# Binding a Mixed Aromatic and Charged Site on a DoxX-like Protein

The target is a DoxX-like family protein from Mycobacteriales, and the sequence shown may be one domain of it. The binder is a minibinder of 64 residues.

Target sequence: MATLIDARAAAASRRRIIGYWVTTVLLAAEMLLGGTWGILRIPYARDMMQHLGYPDYFPVLLGVWYTLGGIALLAPGFPRLKEWAYAGATFVYTGAIVSHLAVDDHVRMVVAPLFFLALTCTSWALRPPSRRLAAAR

Starting binder sequence: SERERRRRALEARLRELLESREMYLEYAASPGGPEPFSAEEAPTLVAFVDGEIVETRAALAELA

Predicted complex (target, then binder):
């Protein structure tokens, strides 16, 4: 009985660690790649932001913060900075959803921001103790 | 002149829009590359760019 309980607990812990890193790497990759593309003002970043009604400087502004956020999520330590990065990502993806709805885009356009919002929430919730504010001890 | 500077700006804008339009249409026909957008976004982006092309051409015609 105790050996089966220990095996189930170890498997659950492994799934949590795998889930954390999968979601965090995917989210950080999006933030770093998307941030770079925004800073470079590639045609997609320029046209989409203009379509949503944002000013011409917005892709660069968002791209800088997005890149810094991705770095913060991957860096060891800095749990307070990570809280800020997760909050920023949450605002970006919810803002993207609202922006698409505000310009009457087809609802399929909110699928990607919903997916990355789910990654943001999952990554935040599954953080190991060393990456949480309560890990100071 | 001011009129000529505006004409050159509108012509550059039109070139940009036509290049973007081609990019979105090519990706929609052959998705799966390392593009920053999904094939599902291409119709929305084409519609936006087409509207901008119409307006840019109208503005050029006003200067003619």
């Amino acid at each position: 009985m105790a050996t089966l309980i220990d095996a189930r607990a170890a498997a659950a812990s492994r799934r949590r660690i795998i889930g954390y890193w999968v979601t965090t790497v995917l989210l950080a990759a999006e933030m770093l790649l998307g941030g770079t593309w925004g800073i470079l003002r590639i045609p997609y970043a320029r046209d989409m932001m203009q379509h949503l009604g944002y000013p011409d400087y917005f892709p660069v502004l968002l791209g800088v913060w997005y890149t810094l956020g991705g770095i913060a999520l991957l860096a060891p330590g800095f749990p307070r900075l990570k809280e800020w990065a997760y909050a920023g990502a949450t605002f970006v993806y919810t803002g993207a959803i609202v922006s698409h709805l505000a310009v009457d885009d087809h609802v399929r356009m909110v699928v990607a921001p919903l997916f990355f919002l789910a990654l943001t929430c999952t990554s935040w919730a599954l953080r190991p103790p060393s990456r949480r504010l309560a890990a100071a001890r | 002149s001011e009129r000529e500077r505006r004409r050159r700006a509108l012509e550059a804008r039109l070139r940009e829009l036509l290049e973007s339009r081609e990019m979105y249409l090519e990706y929609a026909a052959s998705p799966g590359g390392p593009e920053p957008f999904s094939a599902e976004e291409a119709p929305t982006l084409v519609a936006f760019v087409d509207g901008e092309i119409v307006e840019t051409r109208a503005a050029l015609a006003e200067l003619a």

The site lies mostly on target helices, with Ile42 and Asp105 in loops. It combines greasy and aromatic residues (Trp37, Ile42, Pro43, Tyr44, Met48, Met109, Val111, Ala112, Phe115, Phe116) with polar and charged ones (Glu30, Arg46, Asp47, Gln50, His51, His100, Asp105, Arg108). The binder meets it with two helices and the loop between them. Every structure, ranking and binding effect described here was computed, and none was measured.

## Trial 1: E16D and L45Y

The first trial joined two substitutions, E16D on binder helix 1 and L45Y on helix 2. The pair ranked far lower than the starting design, which remained the current lead. Glu16 had formed a salt bridge with target Arg46, while Leu45 had rested against target Tyr44, Asp47 and Met48. With both changed, the model found no dependable placement for the binder. Asp is shorter than Glu and Tyr is bulkier than Leu, so either could have contributed; the trial cannot separate them.

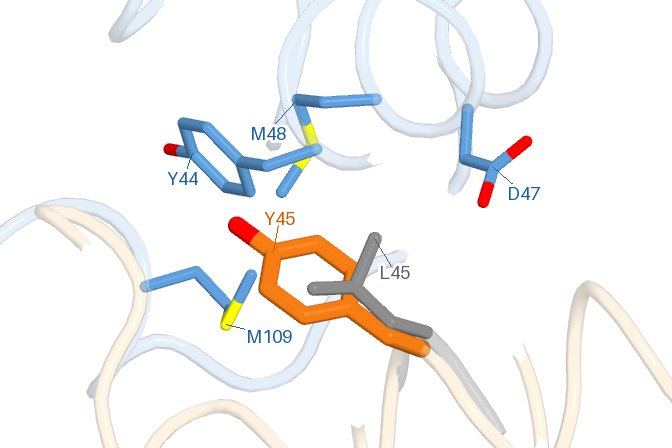
Close-up of L45Y laid onto the earlier design's pose, with the old side chain gray, the new one orange and target residues Tyr44, Asp47, Met48 and Met109 blue. Dashes in these pictures mark polar contacts in a single prediction; only those that persist from model to model count as bonds in the text.

## Trial 2: E40L and F48W

Two helix 2 positions changed together, E40L and F48W. This design ranked higher and became the current lead, carrying both substitutions forward. Glu40 had made only slight contact with target Arg108 and Met109; Leu40 lay against Arg108 and Val111. Trp48 kept the contacts of Phe48 with Asp47, Gln50 and His51. The added nonpolar contact at position 40 probably helped, but the two effects were not isolated. Binder Tyr24 and Tyr27 also gained contact with target Tyr44.

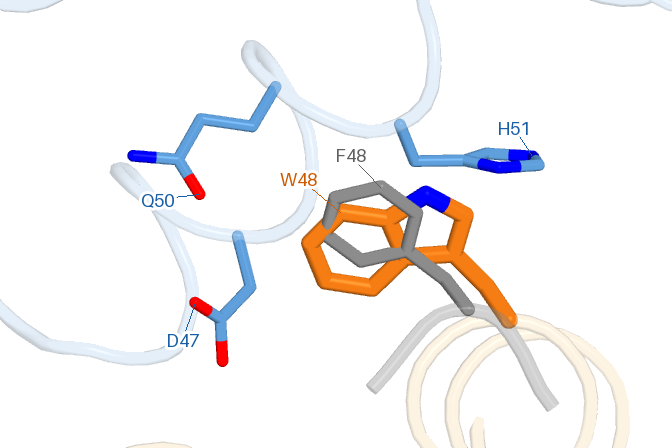
Close-up of F48W beside target residues Asp47, Gln50 and His51.

## Trial 3: P34W and T44Y

Next came P34W in the binder's loop and T44Y on helix 2. The pair ranked lower, and the lead was kept. Pro34 had touched target Trp37, Ile42 and Tyr44, but Trp34 kept only Trp37. Thr44 had hydrogen-bonded to Arg108 and touched Met109; Tyr44 of the binder reached His106, Arg108 and Met109 without that hydrogen bond. Binder Tyr24 and Tyr27 lost contacts too. Two larger side chains may have disturbed the fit, though their shares are unknown.

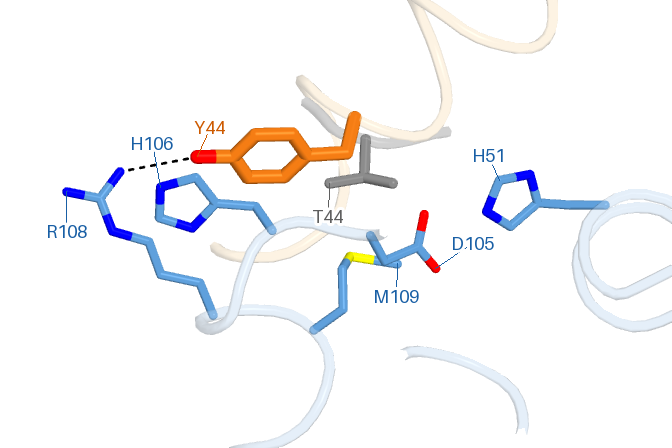
Close-up of T44Y beside target residues His51, Asp105, His106, Arg108 and Met109.

## Trial 4: L45I

This trial made one substitution on helix 2, L45I. It ranked lower than the current lead, which stood. Leu45 had touched target Tyr44 and Met48, whereas Ile45 touched only Met48. Both side chains are nonpolar and equal in size, so the difference probably lies in shape: Ile branches closer to the backbone.

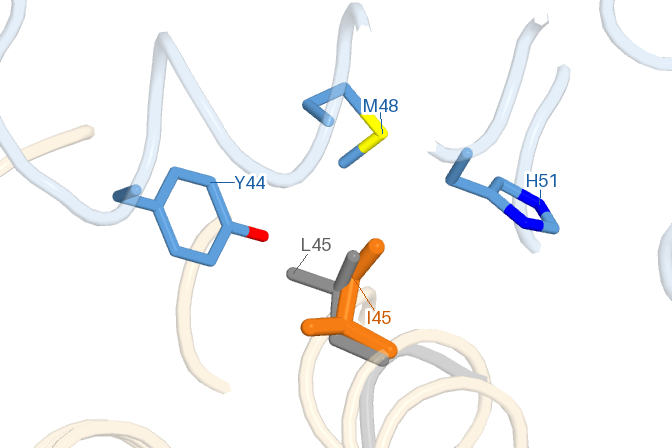
Close-up of L45I beside target residues Tyr44, Met48 and His51.

## Trial 5: F37P

In the binder's loop, F37P replaced an aromatic ring with a small, rigid residue. The design ranked lower, leaving the lead in place. Phe37 had sat among target Val111, Ala112, Phe115 and Phe116; Pro37 touched Tyr44 instead. Neighboring Pro36 gained contacts with Trp37 and Tyr44, and the backbone of Leu40 gained a hydrogen bond to Arg108. Those gains did not make up the difference, plausibly because the greasy pocket had lost its aromatic partner.

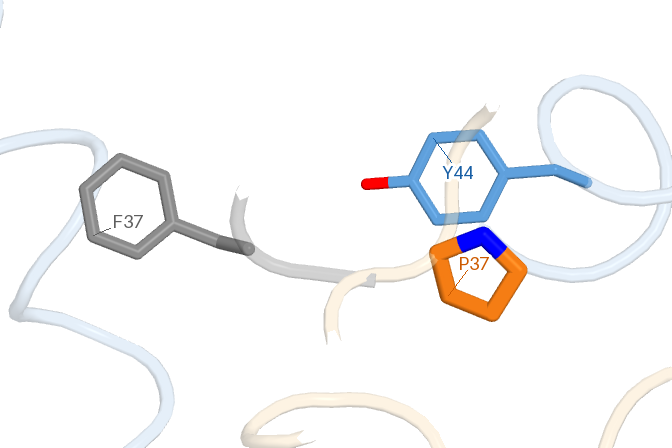
Close-up of F37P with the old binder laid onto the new pose, beside target residue Tyr44.

## Trial 6: T44W

T44W put the largest natural side chain at a helix 2 position held by a small one. It ranked far lower, and Thr44 stayed in the lead. Thr44 had hydrogen-bonded to target Arg108 and touched Met109. Trp44 hydrogen-bonded to Asp105 and touched Asp105, His106 and Met109, while binder Tyr27 and Ser38 lost contact with target Tyr44. More contact at the changed residue did not mean a better prediction; its bulk may have shifted the helix at its neighbors' expense.

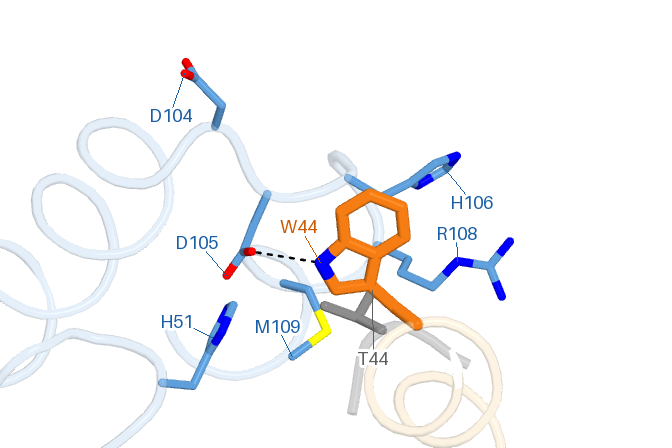
Close-up of T44W beside target residues His51, Asp104, Asp105, His106, Arg108 and Met109.

## Trial 7: R13V and E35F

This trial combined R13V on helix 1 with E35F in the loop. The pair ranked higher and became the current lead, with both substitutions retained. Arg13 had hydrogen-bonded to target Gln50, and Val13 made no lasting contact. Glu35 had placed its negative charge near target Glu30; Phe35 instead lay against Trp37, Ile42 and Tyr44. Replacing a like-charge clash with nonpolar contact is the likelier source of the gain, but R13V was never tested alone.

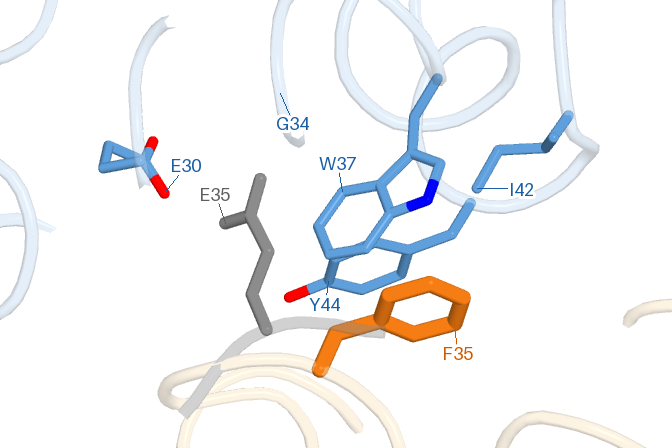
Close-up of E35F beside target residues Glu30, Gly34, Trp37, Ile42 and Tyr44.

## Trial 8: E41R

E41R reversed the charge at a helix 2 position. It ranked higher and was carried forward as the current lead. Arg41 kept what Glu41 had: a hydrogen bond to target Tyr44 and contact with Met48 and Met109. Its own contacts therefore do not explain the gain. Nearby, the Leu40 backbone gained a hydrogen bond to Arg108, Thr44 gained contact with His51, and Leu45 with Asp47, so a better fit of the surrounding helix may be involved.

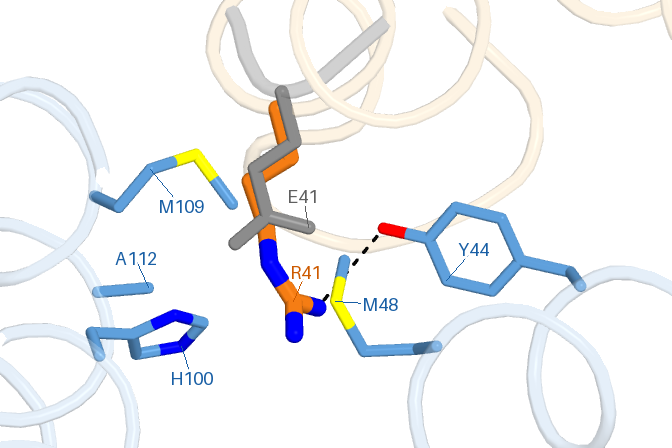
Close-up of E41R beside target residues Tyr44, Met48, His100, Met109 and Ala112.

## Trial 9: F37Y and W48Y

Both substitutions here installed tyrosine, F37Y in the loop and W48Y on helix 2. The pair ranked far lower, so the lead was unchanged. Phe37 had filled the region of target Val111, Ala112, Phe115 and Phe116, and Trp48 had covered Asp47, Gln50 and His51. The variant gave no reliable pose, so its new contacts cannot be read. A hydroxyl group in a greasy pocket could be costly at position 37, but this pair does not show which change mattered.

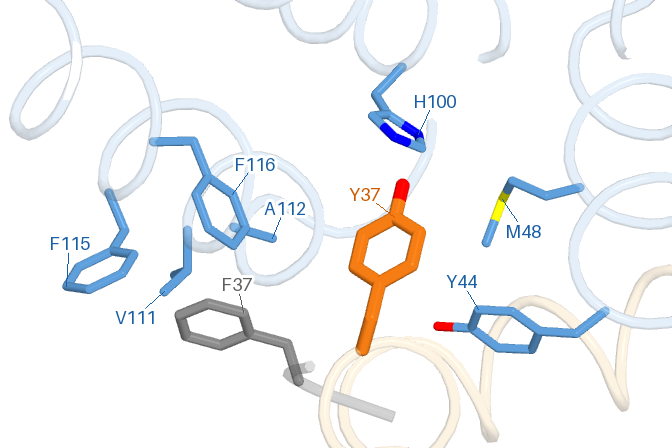
Close-up of F37Y laid onto the earlier design's pose, beside target residues Tyr44, Met48, His100, Val111, Ala112, Phe115 and Phe116.

## Trial 10: P36V and T44D

P36V altered the loop and T44D altered helix 2. Together they ranked far lower, and neither was kept. Pro36 had touched target Trp37 and Phe116; Thr44 had touched His51 and Met109 and hydrogen-bonded to Arg108. The modelled complex lost its well-defined arrangement. Asp44 would bring a negative charge near target Asp105, a possible problem, but the effect of P36V cannot be separated from it.

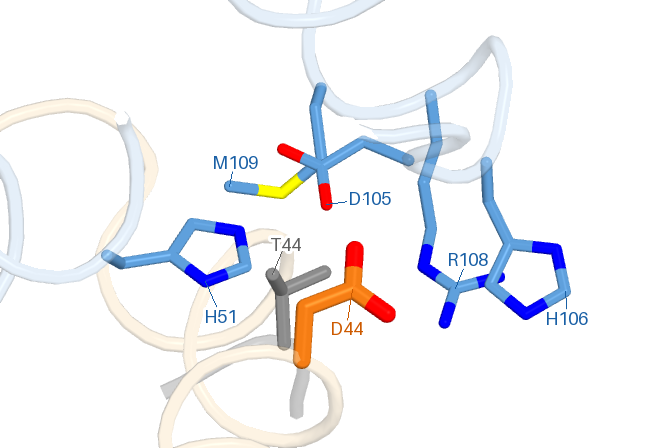
Close-up of T44D beside target residues His51, Asp105, His106, Arg108 and Met109.

## Trial 11: R41W

R41W exchanged a long charged side chain for a broad aromatic one. It ranked lower, and Arg41 remained in the lead. Trp41 touched target Tyr44, Met48 and Met109 but lacked Arg41's hydrogen bond to Tyr44. Binder Met23 gained contact with target Pro43, while Tyr27 and Ser38 lost Tyr44 and Leu40 lost Arg108. The lost hydrogen bond and neighboring contacts plausibly outweighed the added ring.

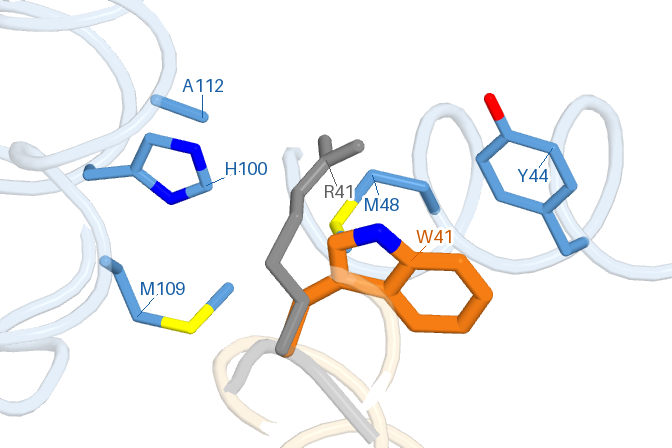
Close-up of R41W beside target residues Tyr44, Met48, His100, Met109 and Ala112.

## Trial 12: F35L and T44L

F35L in the loop was paired with T44L on helix 2. The result ranked far lower, and the lead held. Phe35 had lain against target Trp37, Ile42 and Tyr44, while Thr44 had supplied its hydrogen bond to Arg108. No trustworthy interface emerged for the variant. Leu lacks both an aromatic ring and a hydrogen-bonding side chain, so either site could be responsible.

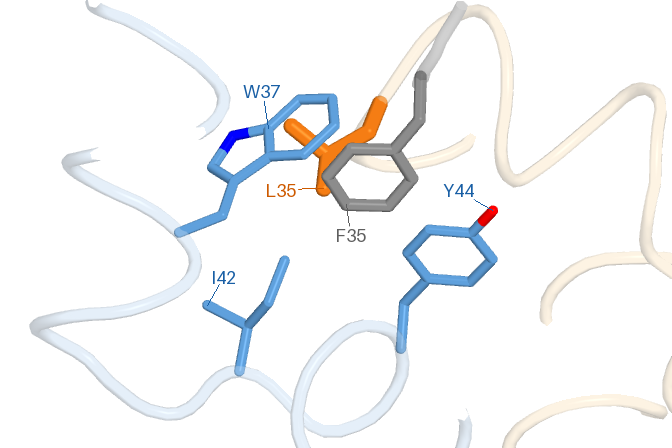
Close-up of F35L beside target residues Trp37, Ile42 and Tyr44.

## Trial 13: E16Q and P43D

E16Q neutralized a helix 1 side chain, and P43D added a charge on binder helix 2. The pair ranked lower and was not adopted. Gln16 kept only marginal contact with target Arg46, in place of Glu16's salt bridge. At binder position 43, both Pro and Asp came only lightly near Arg108. Loss of the salt bridge is the clearest change, though P43D may also have contributed.

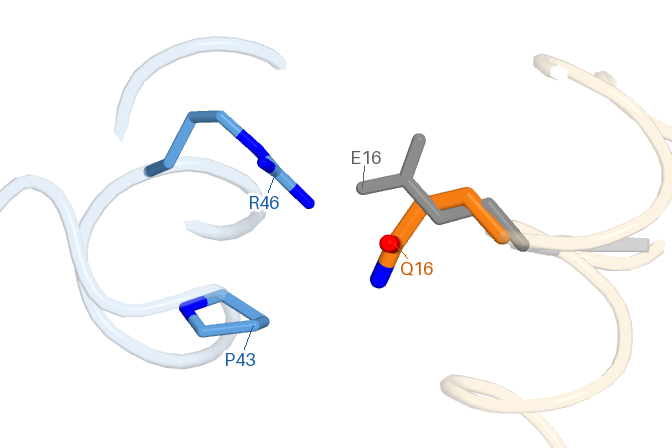
Close-up of E16Q beside target residues Pro43 and Arg46.

## Trial 14: F35L and W48K

F35L returned, now with W48K on helix 2. This pair also ranked far lower, leaving the lead as it was. Phe35 had contacted target Trp37, Ile42 and Tyr44; Trp48 had contacted Asp47, Gln50 and His51. The prediction no longer fixed the binder in place. Lys48 would give up an aromatic surface, a plausible cost, but F35L was again not tested alone.

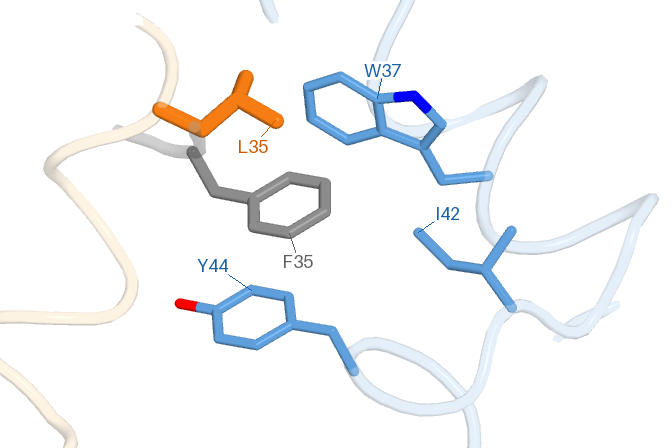
Close-up of F35L laid onto the earlier design's pose, beside target residues Trp37, Ile42 and Tyr44.

## Trial 15: R41Y and T44K

R41Y and T44K changed two nearby positions on helix 2. They ranked far lower, and the lead kept Arg41 and Thr44. Arg41 had hydrogen-bonded to target Tyr44, and Thr44 to target Arg108. The variant's position was too uncertain to interpret. Lys44 would set a positive charge near Arg108, which may be unfavorable, but R41Y could share the blame.

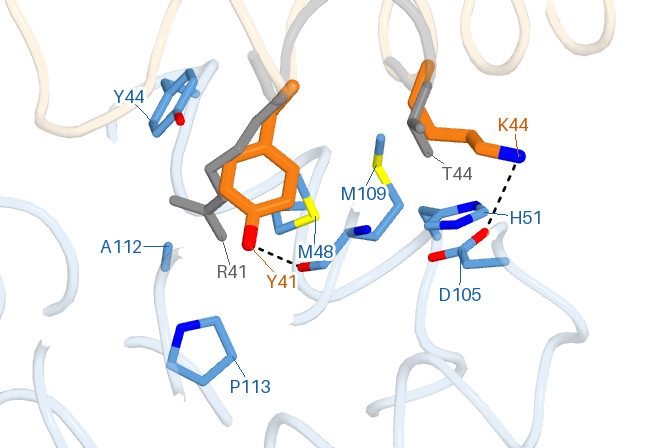
Close-up of R41Y and T44K beside target residues Tyr44, Met48, His51, Asp105, Met109, Ala112 and Pro113.

## Trial 16: W48Y

W48Y was tried by itself on helix 2. It ranked far lower, and Trp48 was retained. Trp48 had covered target Asp47, Gln50 and His51, but the tyrosine variant yielded no settled pose. Because the starting design carried Phe48, smaller size alone is an unlikely explanation; the added hydroxyl may matter. The contacts cannot confirm this.

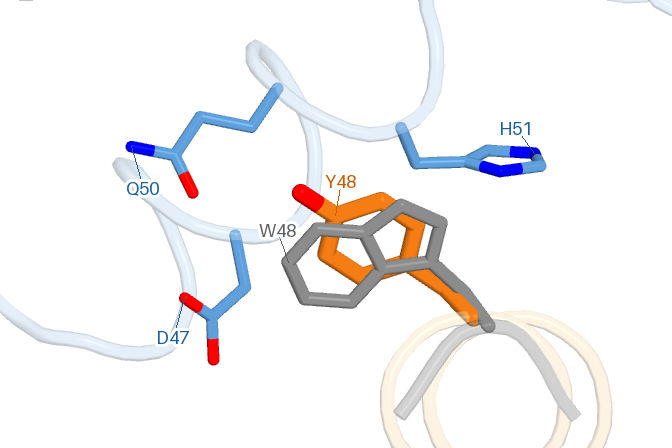
Close-up of W48Y laid onto the earlier design's pose, beside target residues Asp47, Gln50 and His51.

## Trial 17: L45H

L45H put a polar ring where helix 2 had a nonpolar side chain. It ranked far lower, so Leu45 stayed. Leu45 had rested against target Tyr44, Asp47 and Met48; with His45, the model could not place the binder with confidence. His is more polar than Leu, which probably suits this largely nonpolar contact less well.

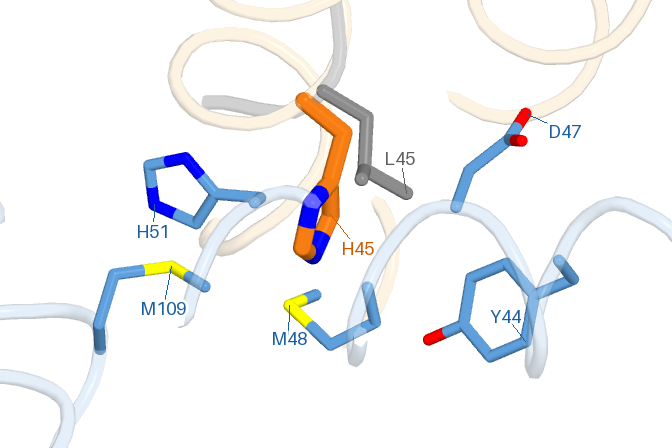
Close-up of L45H laid onto the earlier design's pose, beside target residues Tyr44, Asp47, Met48, His51 and Met109.

## The final design

The best design overall was the lead from Trial 8, carrying R13V, E35F, E40L, E41R and F48W. It ranked far higher than the starting design, with a confidently predicted interface.

Final binder sequence: SERERRRRALEAVLRELLESREMYLEYAASPGGPFPFSALRAPTLVAWVDGEIVETRAALAELA

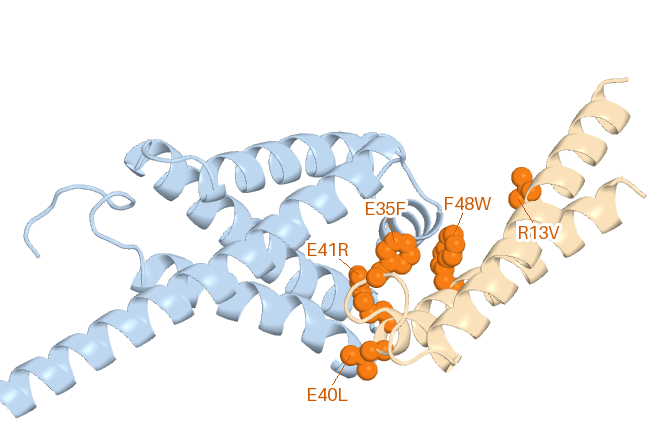
The whole final complex, with the target pale blue, the binder pale orange and the side chains that differ from the start shown as orange spheres.

## What this target wants from a binder

The predictions favor an aromatic loop. Phe35 faces target Trp37, Ile42 and Tyr44, and Phe37 fills the pocket of Val111, Ala112, Phe115 and Phe116. Proline at 37 ranked lower by itself; the doubts about Leu35 and Tyr37 rest on paired trials.

On helix 2, they favor leucine at 45, where both Ile and His ranked lower alone, and tryptophan at 48, where Tyr alone ranked far lower. Leu40 adds nonpolar contact, though it arrived together with Trp48. Arg41 is favored over both Glu and Trp. Position 44 appears to need a small side chain that can hydrogen-bond to Arg108: Trp was clearly unfavorable, while Tyr, Asp, Leu and Lys failed to improve the design only in combinations.

On helix 1, keeping Glu16 opposite target Arg46 looks prudent, although both of its replacements were tested in pairs. Tyr24 and Tyr27, never varied, also support the modelled interface through target Tyr44.

The patterns to avoid are excess bulk at 44, polar replacements at 45, and negative charge near target Glu30. Contact alone is a poor guide: a larger side chain can touch more of the target and still rank lower.